The binder, a nanobody, covered a largely helical surface of a DUF2922 domain-containing protein from Eubacteriales, together with neighbouring strand and loop residues.

Target sequence: MMKRLQMKFKCEDGKAYNMSLQNPKDGILAKDVKDAFNTILEKKLIVNKDGSEVNALEGAKIITTTTEVLF

Starting nanobody: DVQLVESGGGSVQAGGSLRLSCAASGRTSSILVMAWFRQAPGKEREFVVAIILFLDFKSYADSVKGRFTISVDNAKDTVYLQMNSLKPEDTAVYYCAALVRRRGRSRLDEYWGLGTQVTVSS

The predicted pose of the binder on its target:
Amino acid sequence: MMKRLQMKFKCEDGKAYNMSLQNPKDGILAKDVKDAFNTILEKKLIVNKDGSEVNALEGAKIITTTTEVLF
Amino acid sequence: DVQLVESGGGSVQAGGSLRLSCAASGRTSSILVMAWFRQAPGKEREFVVAIILFLDFKSYADSVKGRFTISVDNAKDTVYLQMNSLKPEDTAVYYCAALVRRRGRSRLDEYWGLGTQVTVSS
Repeated sequence: MMKRLQMKFKCEDGKAYNMSLQNPKDGILAKDVKDAFNTILEKKLIVNKDGSEVNALEGAKIITTTTEVLF
Repeated sequence: DVQLVESGGGSVQAGGSLRLSCAASGRTSSILVMAWFRQAPGKEREFVVAIILFLDFKSYADSVKGRFTISVDNAKDTVYLQMNSLKPEDTAVYYCAALVRRRGRSRLDEYWGLGTQVTVSS
């Protein structure tokens, strides 16, 4: 079972920017993700990793991939 | 009611390295974000690096990217800033900051250390 945290950001140019983090910890709370990123972005404590200015976190989801080997 | 204590500052020649520490105490399990800022004489405080602890998500200012590395020792509630290839323009007081979970629906609380001096001579 593989998990990743996918986050959707809105940039200053109006485009969407998606970021994925592999193997997030279990028990991540939506409130904590929202509060951490919103506070960091509001206080301008973060610089975009790839050159685009990030304005807001618009969404986050946990994607779980399960592989079942039949033989 | 989080306390932050920085250490590891000092004087070094250009090209040298220093490692800063920020030890947290108090409600450390409620810390969501740790960050380093710096302030040079006559300049505004500027962002250096932040880490969202529960995601191991790190963001560096462009001016330090590739030279500075943040790391965490969760067992000691301590974050480290490894500063390599130091330049005179890195001279500043370095501050540790923490953003801490509040009860209820309120925003995160912000806590700061007293700072540690880093001086890089040419």

Initially, the binder's CDR2 lay against nonpolar target residues including Leu21, Ala36, Phe37 and Ile40, while CDR3 reached Asp32, Thr39 and Lys43. Numbering is sequential along each chain, not by an antibody scheme. All structures were computed, and each effect came from comparing predicted interfaces rather than from measurement.

The first design, L99W in CDR3, was predicted to be strongly affinity-enhancing relative to the starting nanobody. Leucine had touched only target Thr39, whereas tryptophan also reached Lys43 and Leu45, suggesting that its broad ring covered more of this surface. This design became the current lead.

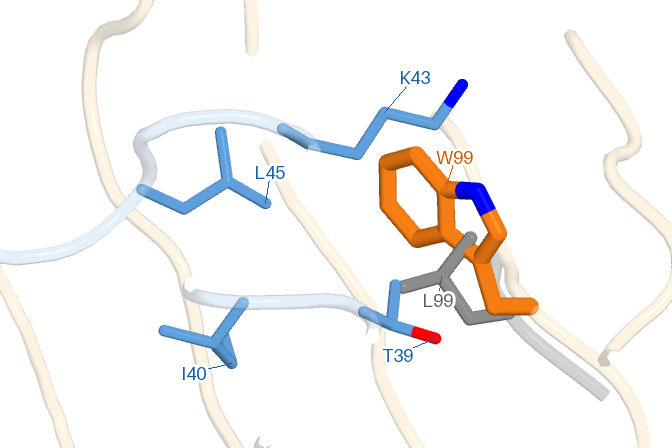
L99W beside target Thr39, Lys43 and Leu45, with the old side chain gray, the new one orange and target residues blue. These views use one predicted model apiece and draw its polar contacts as dashes; some don't hold up in repeat predictions, and the text doesn't count them.

With L32M in CDR1, predicted binding was preserved. Methionine rested against target Asp32 just as leucine had, finding no new partner, and was not carried forward.

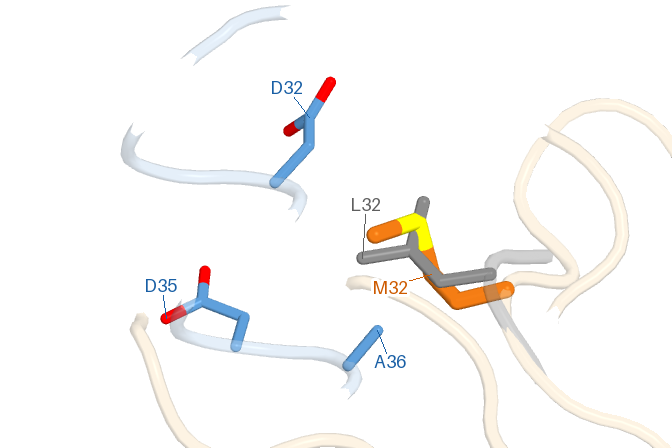
L32M beside target Asp32, Asp35 and Ala36.

Once S59L was made in CDR2, the modelled interaction was strengthened. Serine's hydrogen bonds to the target backbone at Leu45 and Val47 gave way to nonpolar contacts with Leu45 and Ile46. Leucine apparently suited this hydrophobic loop, even though binder Phe37, Ala50 and Trp99 lost touch with Leu45. S59L joined L99W in the current lead.

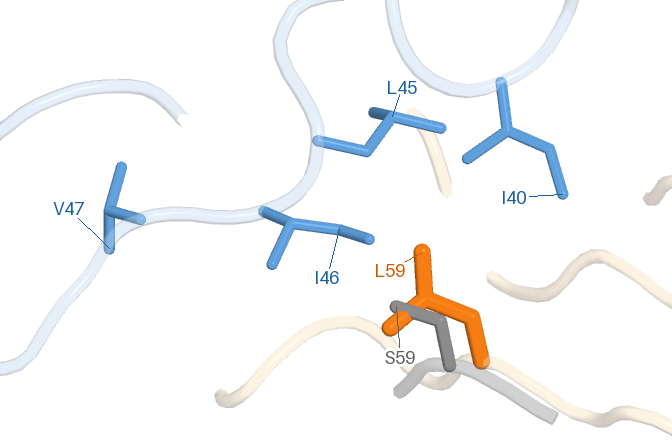
S59L beside target Leu45, Ile46 and Val47.

When V33I was introduced in CDR1, the predicted interaction strengthened. Valine had met only target Ala36; isoleucine also reached Thr39 and Ile40, its extra carbon probably filling space along the helix. Binder Arg105 also gained a backbone hydrogen bond to target Lys31. The current lead now carried L99W, S59L and V33I.

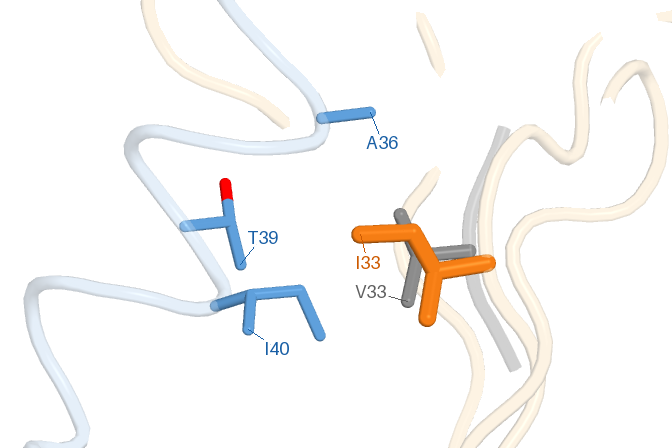
V33I beside target Ala36, Thr39 and Ile40.

For I52A in CDR2, computed affinity declined sharply. Isoleucine had nestled against target Ala36, Phe37 and Ile40, while alanine made no lasting contact, presumably leaving this hydrophobic patch poorly covered. The current lead kept Ile52.

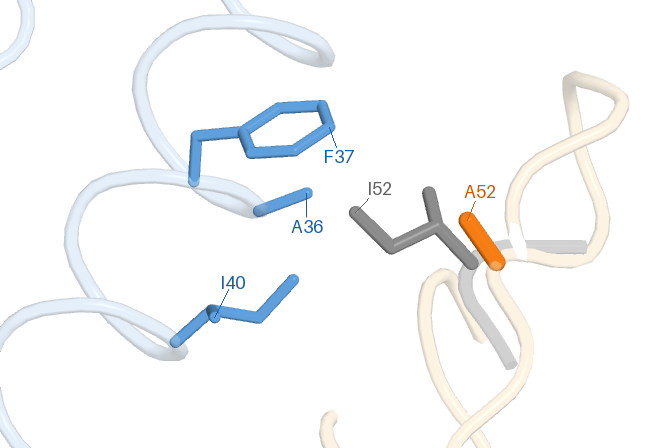
I52A beside target Ala36, Phe37 and Ile40.

L55K in CDR2 was predicted to be strongly affinity-reducing and was set aside. Lysine kept leucine's contact with target Leu21 but left Leu5, Ile28 and Phe37 for Gln22, Asn23 and Pro24. Its hydrogen bond to the Gln22 backbone seemingly could not offset withdrawal from a nonpolar cluster ill suited to a charge.

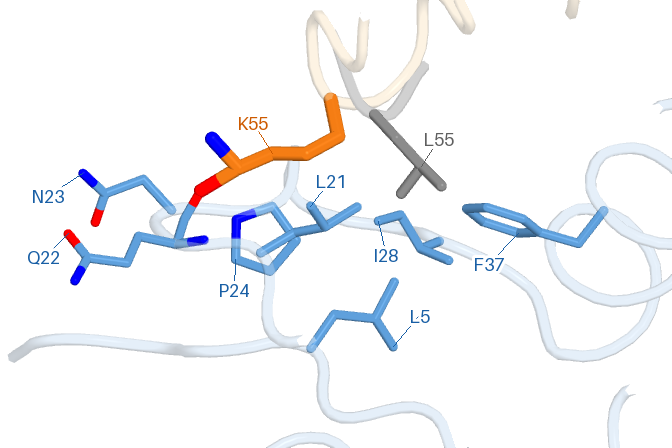
L55K among target Leu5, Leu21, Gln22, Ile28 and Phe37.

With I52G, predicted binding was diminished, and the current lead stood. Lacking a side chain, glycine gave up the contacts with target Ala36, Phe37 and Ile40, and binder Phe54 lost target Val33 and Ala36. The contacts did not explain why the penalty was smaller than for alanine.

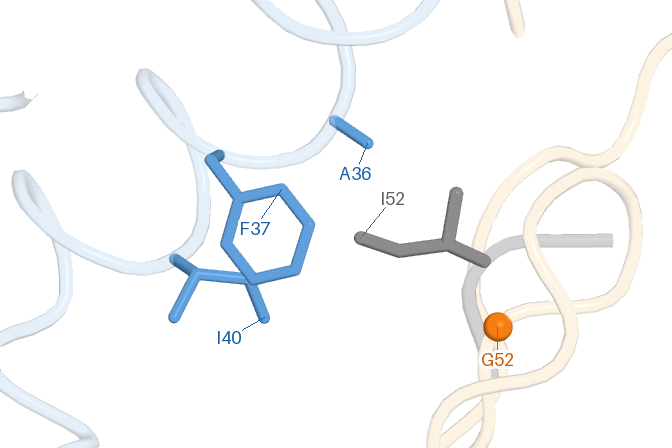
I52G beside target Ala36, Phe37 and Ile40.

Once W99R was made, the modelled interaction was undermined. Arginine still touched target Thr39, but placed a positive charge near Lys43, against which tryptophan had rested. Repulsion and loss of the ring's surface were both plausible causes, and Trp99 stayed in the binder.

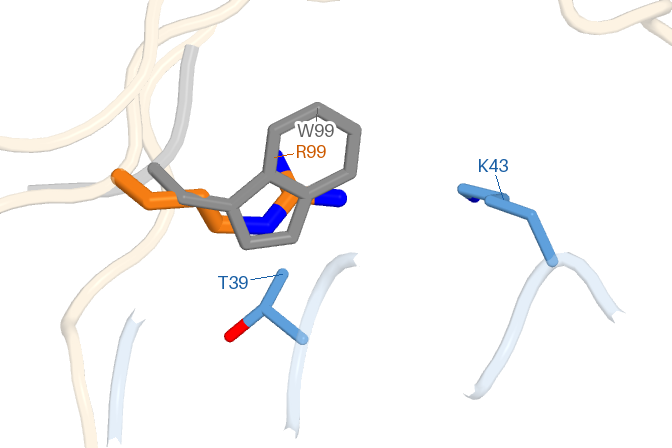
W99R beside target Thr39 and Lys43.

When F54W was introduced in CDR2, the predicted interaction weakened greatly. Tryptophan retained target Ile28, Asp32 and Val33 but exchanged Ala36 for Lys25, and binder Leu32 and Arg101 lost contacts along the helix. The larger ring probably fitted poorly, and it was not adopted.

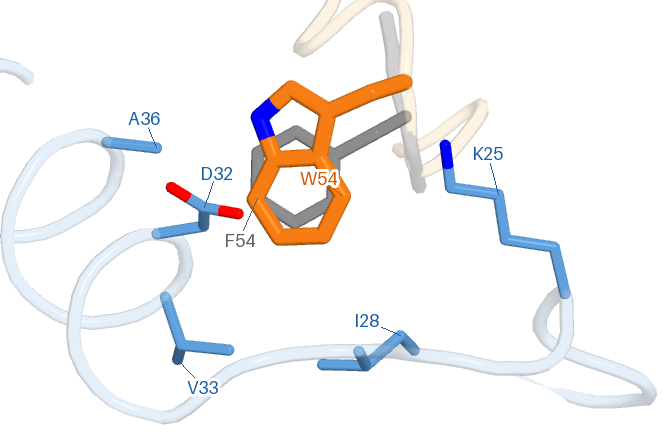
F54W among target Lys25, Ile28, Asp32, Val33 and Ala36.

For R101K in CDR3, computed affinity held steady. Lysine kept the salt bridge to target Asp32 and lost that to Asp35, but also avoided arginine's close approach to the like-charged Lys31. These effects may have cancelled. The current lead retained arginine.

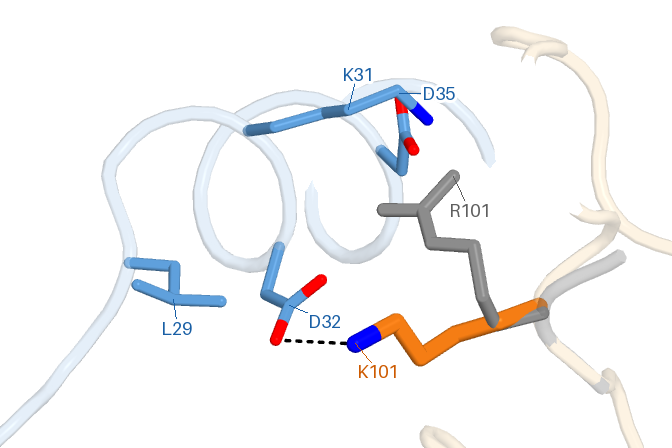
R101K beside target Lys31, Asp32 and Asp35.

L108F in CDR3 was predicted to be affinity-reducing and was dropped. Phenylalanine added target Thr39 to leucine's contact with Asp35, but binder Phe54 lost target Ile28 and binder Leu59 lost target Leu45. Accommodating the ring may have disturbed the fit elsewhere.

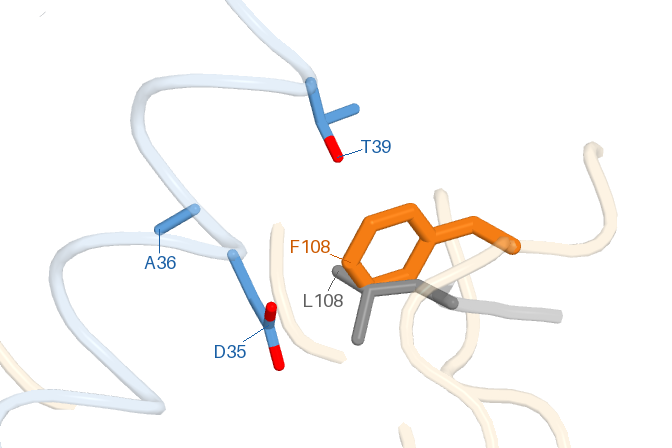
L108F beside target Asp35, Ala36 and Thr39.

With L59W, predicted binding was greatly diminished. Like leucine, tryptophan contacted target Leu45 and Ile46, and it added a hydrogen bond to the Leu45 backbone. The contacts alone did not explain the loss, although the ring may have been too bulky beside this loop. Leucine was kept.

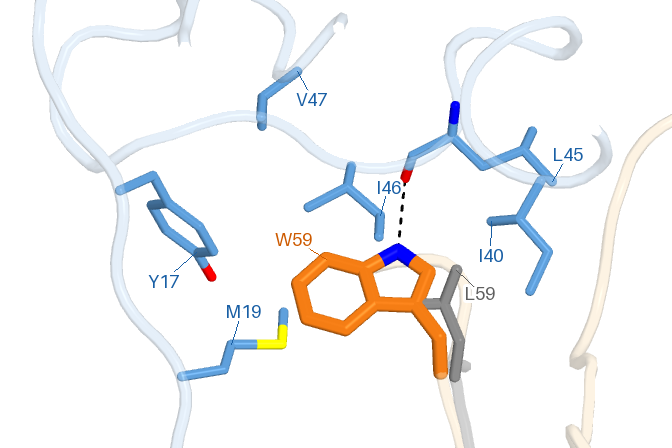
L59W beside target Leu45, Ile46 and Val47.

Once L55V was made, the modelled interaction remained comparable to that of the current lead, which was retained. Valine kept target Leu5, Leu21 and Phe37 and traded Ile28 for Pro24, while neighbouring binder residues gained backbone hydrogen bonds to target Gln22 and Lys25. A smaller aliphatic group thus appeared sufficient.

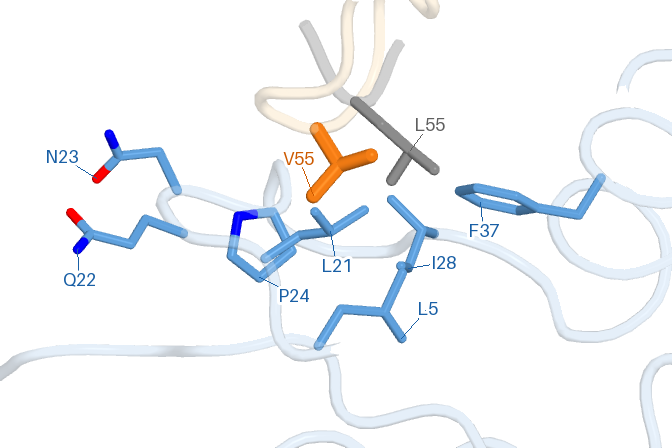
L55V among target Leu5, Leu21, Pro24, Ile28 and Phe37.

When S106T was introduced in CDR3, the predicted interaction persisted essentially unaltered. Both residues only grazed target Lys31 and Asp35, so the added methyl group presumably had little to engage. It was not carried forward.

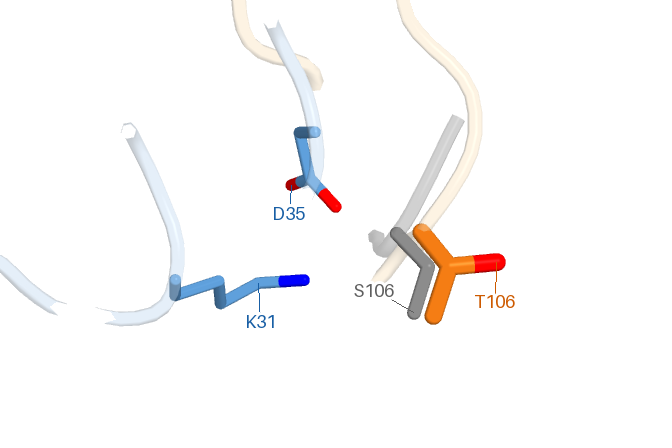
S106T near target Lys31 and Asp35.

For L55W, computed affinity declined steeply, and leucine remained in place. Tryptophan lost target Leu21 while gaining Pro24, Val33 and Lys25, whose backbone it hydrogen-bonded. Despite this wider reach, it was probably too large to sit well where leucine and valine had fitted.

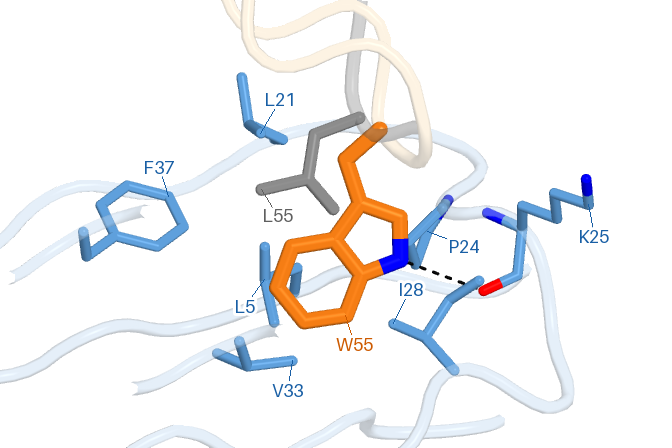
L55W among target Leu21, Pro24, Lys25, Val33 and Phe37.

E110D in CDR3 was predicted to be affinity-neutral and was not adopted. In the current lead, glutamate only brushed target Lys43, and the shorter aspartate had no persistent partner. There was apparently little to lose at this position.

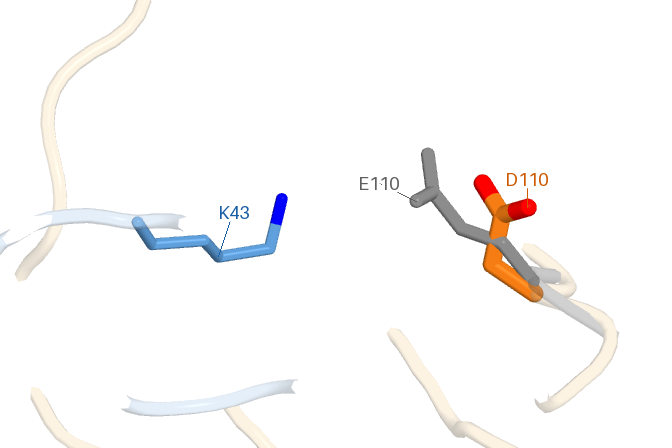
E110D near target Lys43.

With F54Y, predicted binding was severely diminished. Tyrosine stayed against target Ile28 and Asp32 and hydrogen-bonded to the backbone of Asp32 and Val33, but lost phenylalanine's nonpolar contacts with Val33 and Ala36. The hydroxyl likely displaced the ring from its seat, and the binder kept Phe54.

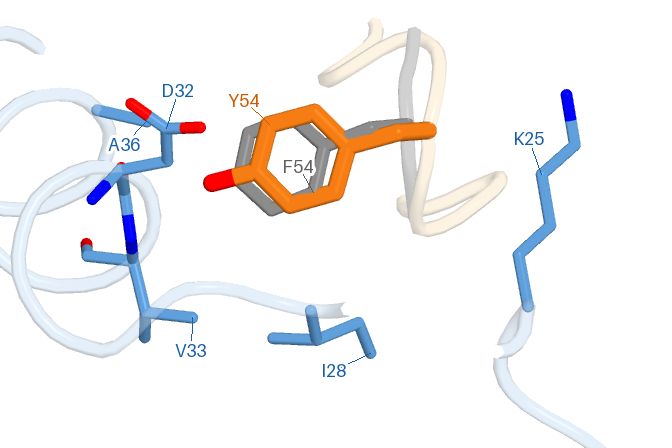
F54Y among target Ile28, Asp32, Val33 and Ala36.

Once I52F was made, the modelled interaction was undermined. Phenylalanine met the same target residues as isoleucine, Ala36, Phe37 and Ile40, but binder Ile33, Phe54 and Leu59 lost target Thr39, Ile28 and Leu45, respectively. The ring may have pushed its neighbours out of position, and isoleucine was retained.

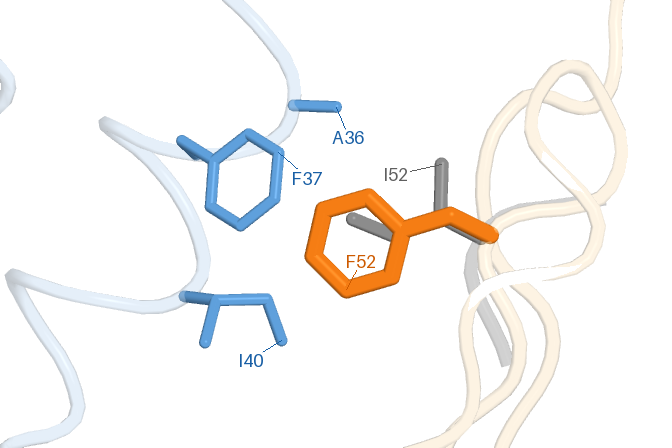
I52F beside target Ala36, Phe37 and Ile40.

The best design overall combined V33I, S59L and L99W. Its interface was modelled with confidence, and it was predicted to bind far better than the starting nanobody.

Final sequence: DVQLVESGGGSVQAGGSLRLSCAASGRTSSILIMAWFRQAPGKEREFVVAIILFLDFKLYADSVKGRFTISVDNAKDTVYLQMNSLKPEDTAVYYCAAWVRRRGRSRLDEYWGLGTQVTVSS

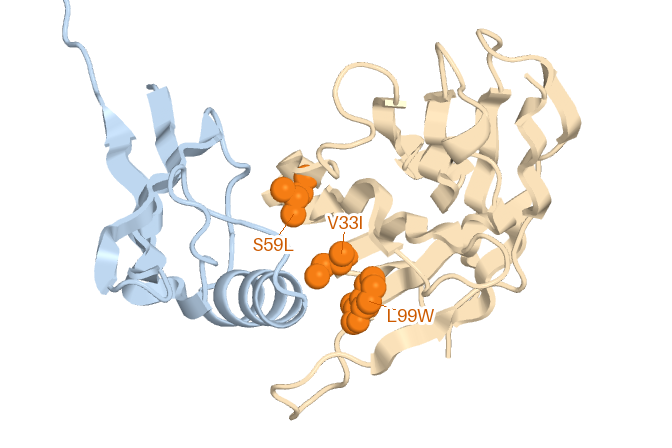
The final complex, with the target pale blue, the binder pale orange and the side chains from V33I, S59L and L99W as orange spheres.

For this target, the predictions favored a closely fitted hydrophobic CDR2: binder Ile52 against target Ala36, Phe37 and Ile40; binder Phe54 against target Ile28, Val33 and Ala36; leucine or valine at binder position 55 against target Leu5, Leu21 and Phe37; and binder Leu59 against target Leu45 and Ile46. They also favored isoleucine at binder position 33 along the helix and tryptophan at 99 across target Thr39 and Lys43. Either arginine or lysine at binder position 101 paired with target Asp32, and binder positions 32, 106 and 110 tolerated conservative substitutions. Within the binder, the predictions argued against shrinking residue 52, placing a positive charge at 55 or 99, adding a hydroxyl at 54, and introducing larger aromatic side chains at 52, 54, 55, 59 or 108, even where these offered new contacts.